# Fitting a minibinder to the β-sheet of a WGR domain

The surface covered by the binder was a β-sheet in a WGR domain-containing protein from Pseudomonadota. It offered an exposed strand edge with backbone groups free for hydrogen bonding, a face with several nonpolar side chains, and a loop bearing leucine and phenylalanine. The binder was a miniprotein of 91 residues.

Target sequence: MHAEFYLKAQNKGAGIFRYYHIVVMPTLFKDWSLLIANGRIGQKARQRSLLFTDLNLLIKKIKQILNKRLKAEKRLGCNYHLIDHTCDDEFKRQVIPHLSISLTSPC

Starting binder: QVLEYDPDVEDQNGKPLETFNIEIEAPGIKPDELVPFFYKTPSGEYRPQVLLFRDGEFKIKFEESPANSPEEALKKLEELVKKVEELVKKQ

The two are predicted to dock like this:
């Protein structure tokens, strides 16, 4: 079960060029890794990984991340928008129905 | 404030797992594009990891079979970096 989401936040007047990249991938073991990489475009990213053995907790976390970035960032004057995404068929069946946002690209 | 890059791993409840950032030279790969580390699982195994970035964007993760000690994990991680370096050279 693989998926990637690549989001950008741009504010032309303030010179803000940021990205937020999430990658869902299986590990070599019976669990999943959710990698989160974010920062200013063209600079070294901050990255962390979350290890999941429970699919429902993985889905909850993905939903939390995407909702926060796509819906709730108005206070900064600069919203993230989805630039690109990829999903395999298993992710589309298991995860997409639980997301409450449109994933049509580009936004 | 300076943003420190620090690869960290959390379990699904948000609890941090112990991570070990290792500097390993990889000729042909920019130092800021290669992130070798290993982390310790709650069961006590060490999982070697290499992240590869290009132009500040994550591209791929490489993994190796788990180790039973930090010394074994470091050895596996060094071997994993060599494999990654060879794969990048073929590109």
């Amino acid at each position: 079960m693989h998926a990637e989401f690549y989001l950008k936040a741009q504010n032309k007047g303030a010179g803000i060029f940021r990205y937020y990249h999430i990658v869902v991938m299986p590990t070599l073991f019976k669990d999943w890794s959710l990698l989160i990489a974010n920062g200013r475009i063209g600079q070294k990213a901050r990255q962390r990984s979350l290890l999941f053995t429970d699919l429902n907790l993985l889905i909850k976390k993905i939903k939390q991340i995407l909702n926060k970035r796509l819906k709730a960032e108005k206070r900064l004057g600069c919203n993230y928008h989805l630039i690109d995404h990829t999903c395999d068929d298993e992710f589309k069946r298991q995860v997409i129905p639980h997301l409450s946002i449109s994933l049509t690209s580009p936004c | 404030q300076v943003l420190e890059y620090d690869p960290d791993v959390e379990d699904q409840n948000g609890k941090p797992l112990e991570t070990f950032n290792i500097e390993i030279e990889a000729p042909g790969i920019k130092p800021d594009e290669l992130v070798p580390f290993f982390y310790k699982t709650p069961s006590g195994e060490y999982r070697p990891q290499v992240l590869l970035f290009r132009d500040g964007e994550f591209k791929i993760k490489f993994e190796e079979s788990p180790a039973n000690s930090p010394e074994e994990a470091l050895k596996k991680l060094e071997e994993l970096v060599k494999k990654v370096e060879e794969l990048v050279k073929k590109q």

In the starting complex, the binder's first strand paired with the target's edge at S49 and L51. Its fourth and fifth strands lay across the sheet face, including target H21, V23, M25 and L35, and reached the loop at target L28 and F29. Each variant was built on, and compared with, the working design, meaning the highest-ranked sequence up to that point. Every structure, gain, loss and tie described here was estimated by computation, not measured.

## The strand edge and the F29 loop

The substitution Y5P, in the loop before the binder's first strand, was predicted to be beneficial. The tyrosine had rested against target K44, R46 and Q47 and hydrogen bonded to Q47, whereas proline touched only R46. A smaller footprint did not explain the gain, but proline restricts the backbone and may have steadied the approach to the paired strand. Y5P entered the working design.

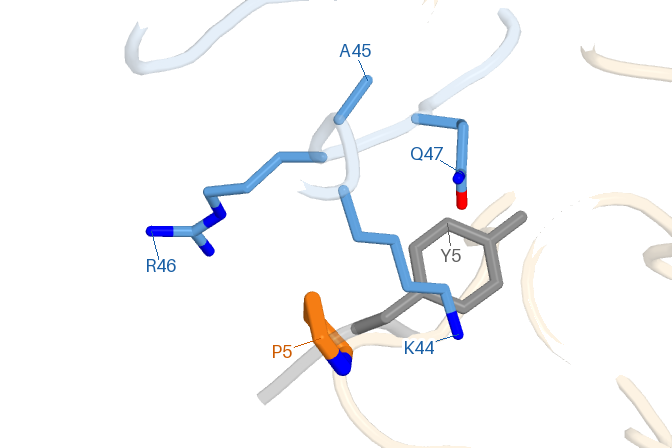
Binder Y5P, with the old side chain in gray, the new one in orange, and target K44, A45, R46 and Q47 in blue. Throughout, dashed lines are the polar contacts of just the one model drawn; the description keeps to bonds found in a majority of the models.

D8E, in the first strand, was predicted to be neutral. Aspartate had shared a backbone hydrogen bond with target S49. Glutamate, longer by one methylene group, kept that bond, extended the backbone pairing to target Q47 and formed a salt bridge with R46. Exposed polar contacts compete with water, which may be why these additions counted for little. The working design was unchanged.

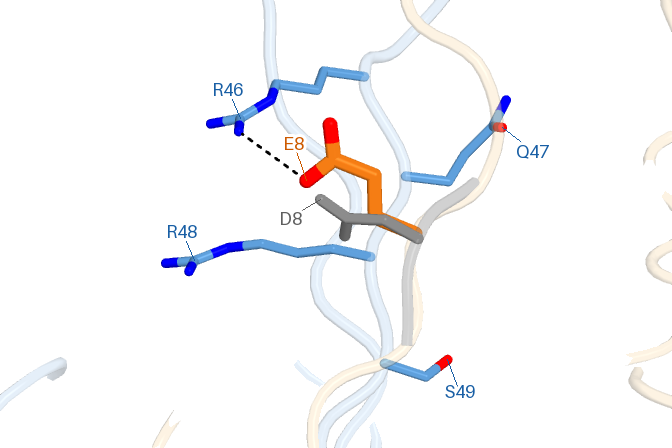
Binder D8E beside target R46, Q47, R48 and S49.

The variant P66A, in the loop after the fifth strand, ranked better. Both proline and alanine lay against target F29, and elsewhere binder K61 lost its hydrogen bond to target S33, so the contacts gave no reason for the improvement. Alanine possibly let the loop settle with less strain. The substitution was kept.

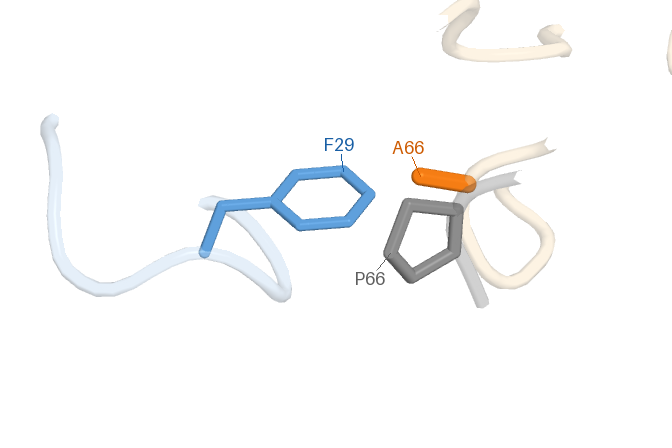
Binder P66A next to target F29.

D8E was then combined with E57K in the fifth strand, and the pair was predicted to bind more tightly. E8 again extended the backbone pairing to target Q47. K57 still lay against target Y6 but lacked the hydrogen bond that glutamate had made to it. Nearby, binder F58 gained contact with target M25, and binder G56 lost its backbone hydrogen bond to target Y19. The earlier tie for D8E hinted that the charge reversal mattered, but E57K was never tested alone. Both substitutions were carried forward.

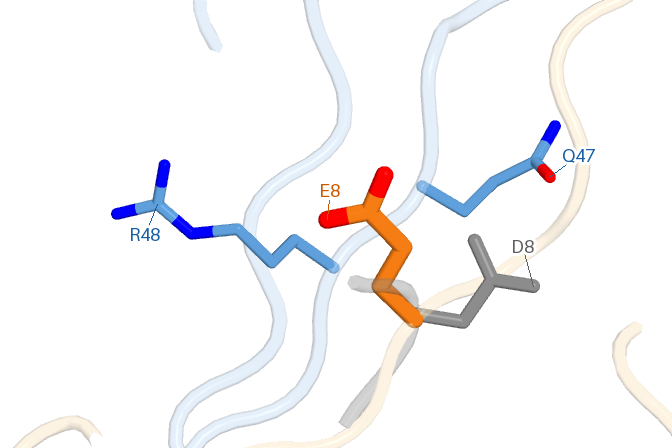
The D8E substitution of this pair, with target Q47 and R48.

## An outlying loop and the sheet face

G28N left the ranking about where it was. Neither glycine nor asparagine at this binder loop position made lasting contact with the target, consistent with a site outside the interface. Glycine was retained.

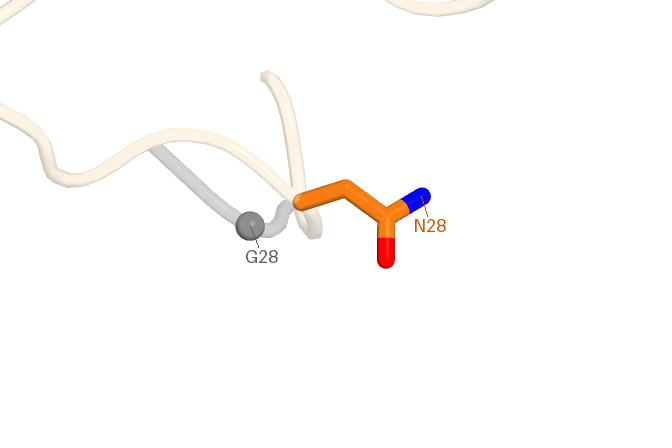
Binder G28N, with no target residue near enough to be drawn.

With F58K, in the fifth strand, the design became a far poorer predicted binder. The phenylalanine ring had covered target H21, V23, M25 and L35, and with lysine in its place the binder could no longer be positioned reliably. The likely cause was the exchange of a broad nonpolar ring for a charged group, which is costly to bury against a largely hydrophobic patch. F58 stayed.

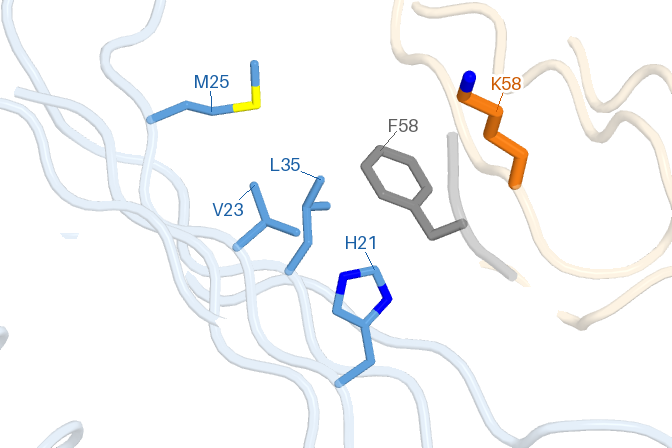
Binder F58K with target H21, V23, M25 and L35.

## The paired strand and its flanking loops

E10N, in the first strand, was predicted to bind more weakly. Asparagine preserved the backbone hydrogen bonds to target S49 and L51 but gave up glutamate's contact with target L50, and binder E8 lost its pairing with target Q47. Asparagine is short and a relatively poor strand former, so it may have loosened the strand as a whole. The variant was set aside.

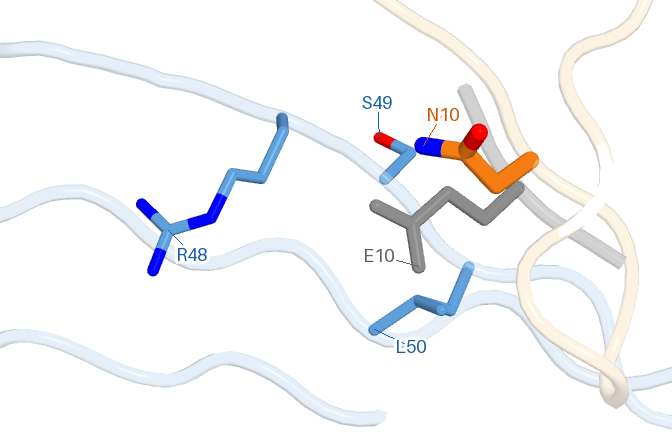
Binder E10N alongside target R48, S49 and L50.

A variant carrying two loop substitutions, P7I and S65E, was more likely to bind, by the model. Proline had only grazed target Q47, while isoleucine packed against both Q47 and R48, whose polar tips sit on hydrocarbon stems. Position 65 merely brushed target L28 and F29 before and after.

Other contacts shifted too. The backbone of binder E4 hydrogen bonded to target K44, binder L51 met target L35, binder F53 left target Q47 for Y19, and binder F58 drew away from target M25. The new packing made I7 the more plausible contributor, although the two substitutions were not separated. Both joined the working design.

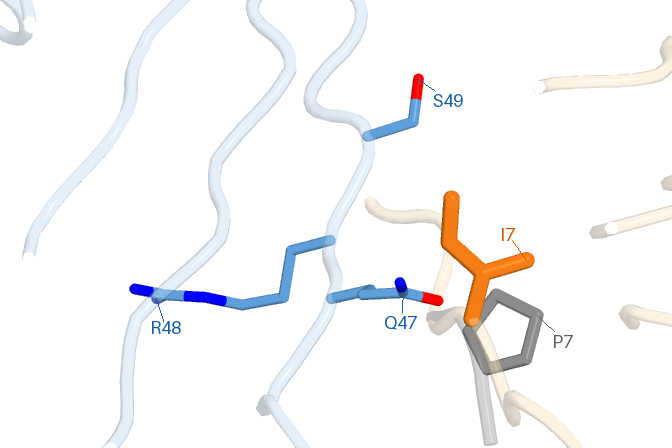
Binder P7I with target Q47, R48 and S49.

Replacing that isoleucine with arginine, I7R, ranked far worse. Arginine still touched target Q47 and formed hydrogen bonds to Q47, S49 and the backbone of R48, but it no longer packed against R48. Binder F53 also lost target Y19, A37 and A45, although binder F58 regained target M25. Hydrogen bonds apparently could not stand in for a compact nonpolar side chain here, and I7 was retained.

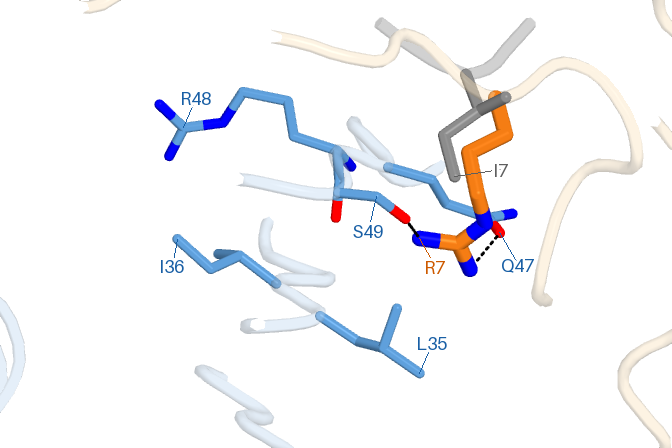
Binder I7R among target L35, I36, Q47, R48 and S49.

Together, Q12F, just beyond the first strand, and K57M were predicted to be strongly deleterious. Phenylalanine kept glutamine's backbone bond to target L51 and its packing with target F52 and L57, but could not supply its hydrogen bonds to T53 and the backbone of D54. In the working design, K57 by now lay against target Y6 and H21 and formed a salt bridge with D84, whereas methionine only skimmed target E4 and H21. Binder F53 shifted toward target Q47, and binder F58 lost a backbone bond to target H21. Each substitution removed polar interactions, so either could have been responsible. Neither was kept.

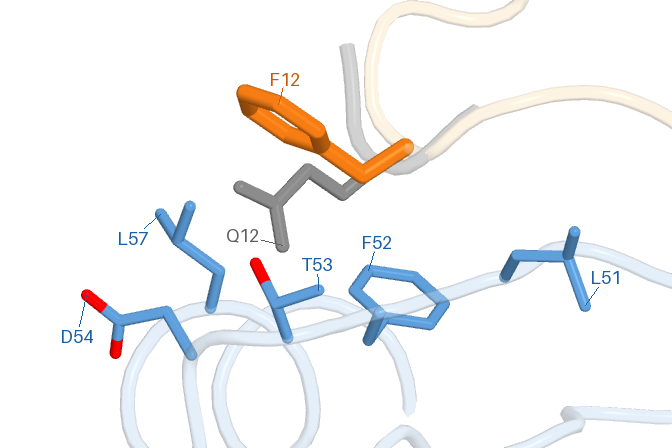
Binder Q12F near target L51, F52, T53, D54 and L57.

## From the F29 loop across the sheet face

E64R, in the fifth strand, made no appreciable difference to predicted binding. Both side chains had only glancing contact with target L28 and F29, which suggested that charge mattered little at this peripheral site. The working design kept E64.

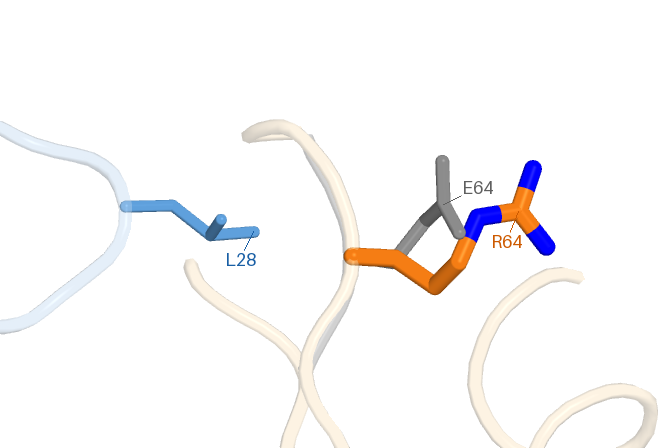
Binder E64R beside target L28.

The combination of F53M in the fourth strand and K61I in the fifth ranked about level with the working design. Lysine had touched target M25, and isoleucine spread over V23 and L35 as well. Methionine, however, lay against target Q47 instead of Y19, A37 and A45, where the phenylalanine had been. Binder L51 also lost target L35, and binder K57 lost its salt bridge to target D84. Gains and losses may have cancelled, and the pair was not adopted.

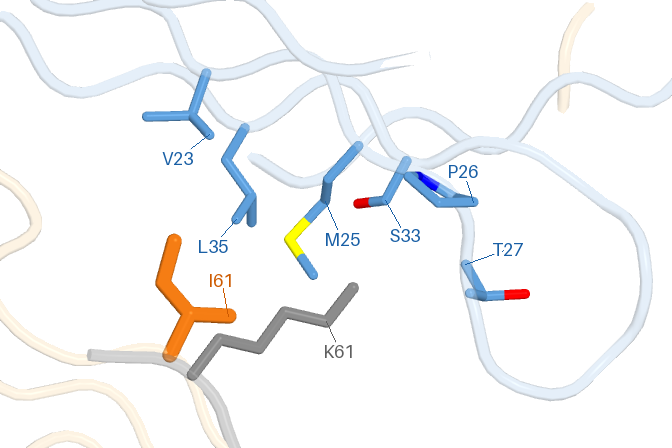
Binder K61I with the surrounding target residues, including V23, M25, S33 and L35.

L51F in the binder's fourth strand, together with G56V in the following loop, gave a poorer predicted binder. Phenylalanine added target M25 to leucine's contact with L35. Glycine had lightly touched target Y6, Y19 and H21, while valine grazed only H21. Binder F53 moved from target Y19, A37 and A45 to Q47. The larger ring may have crowded its neighbors, or valine may have resisted a turn that glycine adopts easily. Both substitutions were dropped.

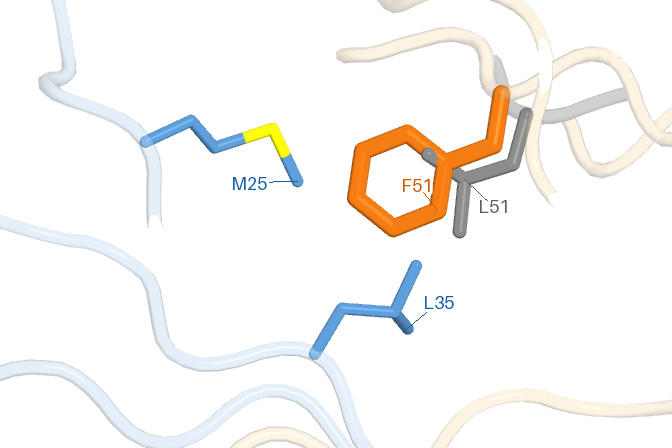
Binder L51F over target M25 and L35.

## Side chains along the strand edge and opposite D31

The variant with E8D and R47E was much less likely to bind, by the model. In the working design, E8 paired with the backbone of target Q47 and S49, leaned on R48 and formed a salt bridge with R46. Binder R47, in the fourth strand, lay against target F29 and formed a salt bridge with D31. No dependable placement was found for the variant, so its contacts were unknown. Since aspartate and glutamate had earlier tied at position 8, repulsion between binder E47 and target D31 was the likelier cause, though it was not isolated. The variant was discarded.

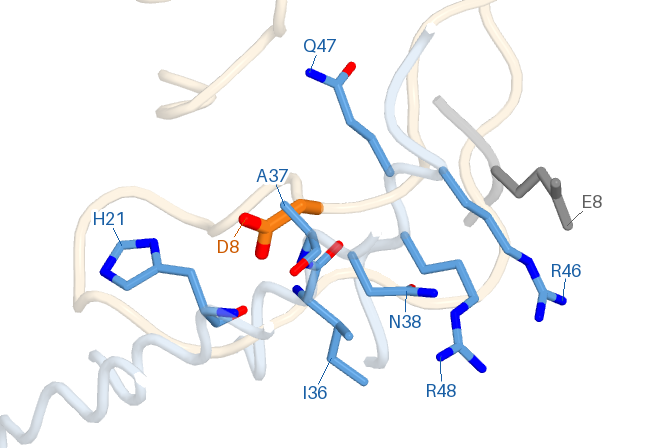
Binder E8D, with the variant laid onto the earlier design's pose, near target residues including R46, Q47 and R48.

E10M was neutral in the predictions. Like asparagine, methionine kept the backbone bonds to target S49 and L51 and lost the contact with L50, but this time binder E8 stayed paired with target Q47. Neither the negative charge nor the L50 contact therefore seemed essential, and a long side chain suited to a strand may have been enough. E10 remained.

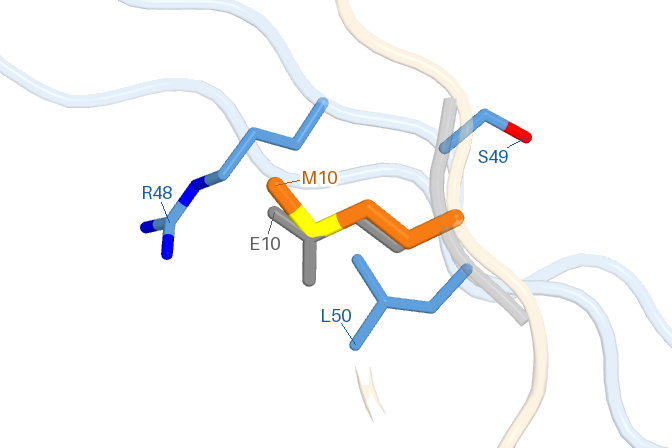
Binder E10M opposite target R48, S49 and L50.

The adjacent substitutions I7Q and E8F were predicted to bind far more weakly. Glutamine touched target Q47 and hydrogen bonded to S49 but lacked isoleucine's packing against R48. Phenylalanine preserved the backbone pairing at position 8 while losing the salt bridge to target R46 and the contact with R48. Binder L51 also lost target L35, and binder F53 lost target Y19 and A37. The result echoed I7R, although E8F may have shared the blame. Neither substitution was carried forward.

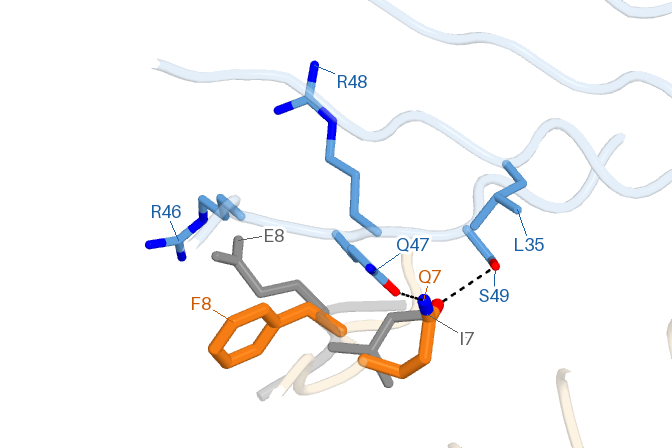
Binder I7Q and E8F with target L35, R46, Q47, R48 and S49.

## The whole interface

The best design carried Y5P, P7I, D8E, E57K, S65E and P66A. It ranked far better than the starting binder, and its interface was predicted with confidence.

Final binder: QVLEPDIEVEDQNGKPLETFNIEIEAPGIKPDELVPFFYKTPSGEYRPQVLLFRDGKFKIKFEEEAANSPEEALKKLEELVKKVEELVKKQ

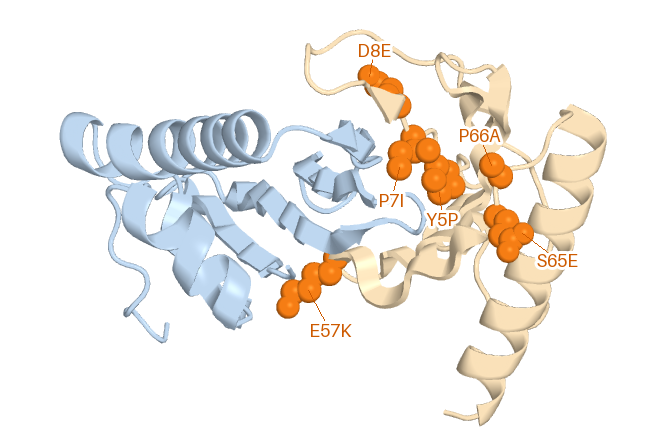
The final complex, with the target in pale blue, the binder in pale orange, and side chains that differ from the start as orange spheres.

Along the target's edge, the predictions favored backbone pairing from binder positions 8, 10 and 12 to target Q47, S49 and L51. The preferred side chains there were a branched nonpolar residue at 7 against target Q47 and R48, glutamate at 8 within reach of target R46, a long residue such as glutamate or methionine at 10, and glutamine at 12 to hydrogen bond with target T53 and D54. In the binder's loops, proline was favored at 5 and alanine at 66.

On the sheet face, the predictions favored an aromatic F58 over target H21, V23 and L35, supported by nonpolar binder residues at 51 and 53. The best design bordered this core with positive charges, K57 facing target D84 and R47 facing target D31 and F29. Binder positions 28 and 64 tolerated the substitutions tried.

The clearest things to avoid were lysine at binder position 58, arginine at 7 and asparagine at 10. Paired substitutions also cautioned against glutamine at 7, an acid at 47, added bulk at 51 and 56, and nonpolar replacements at 8, 12 and 57. Extra hydrogen bonds alone did not raise a design's rank, and the predictions favored keeping nonpolar packing intact with complementary polar groups around it.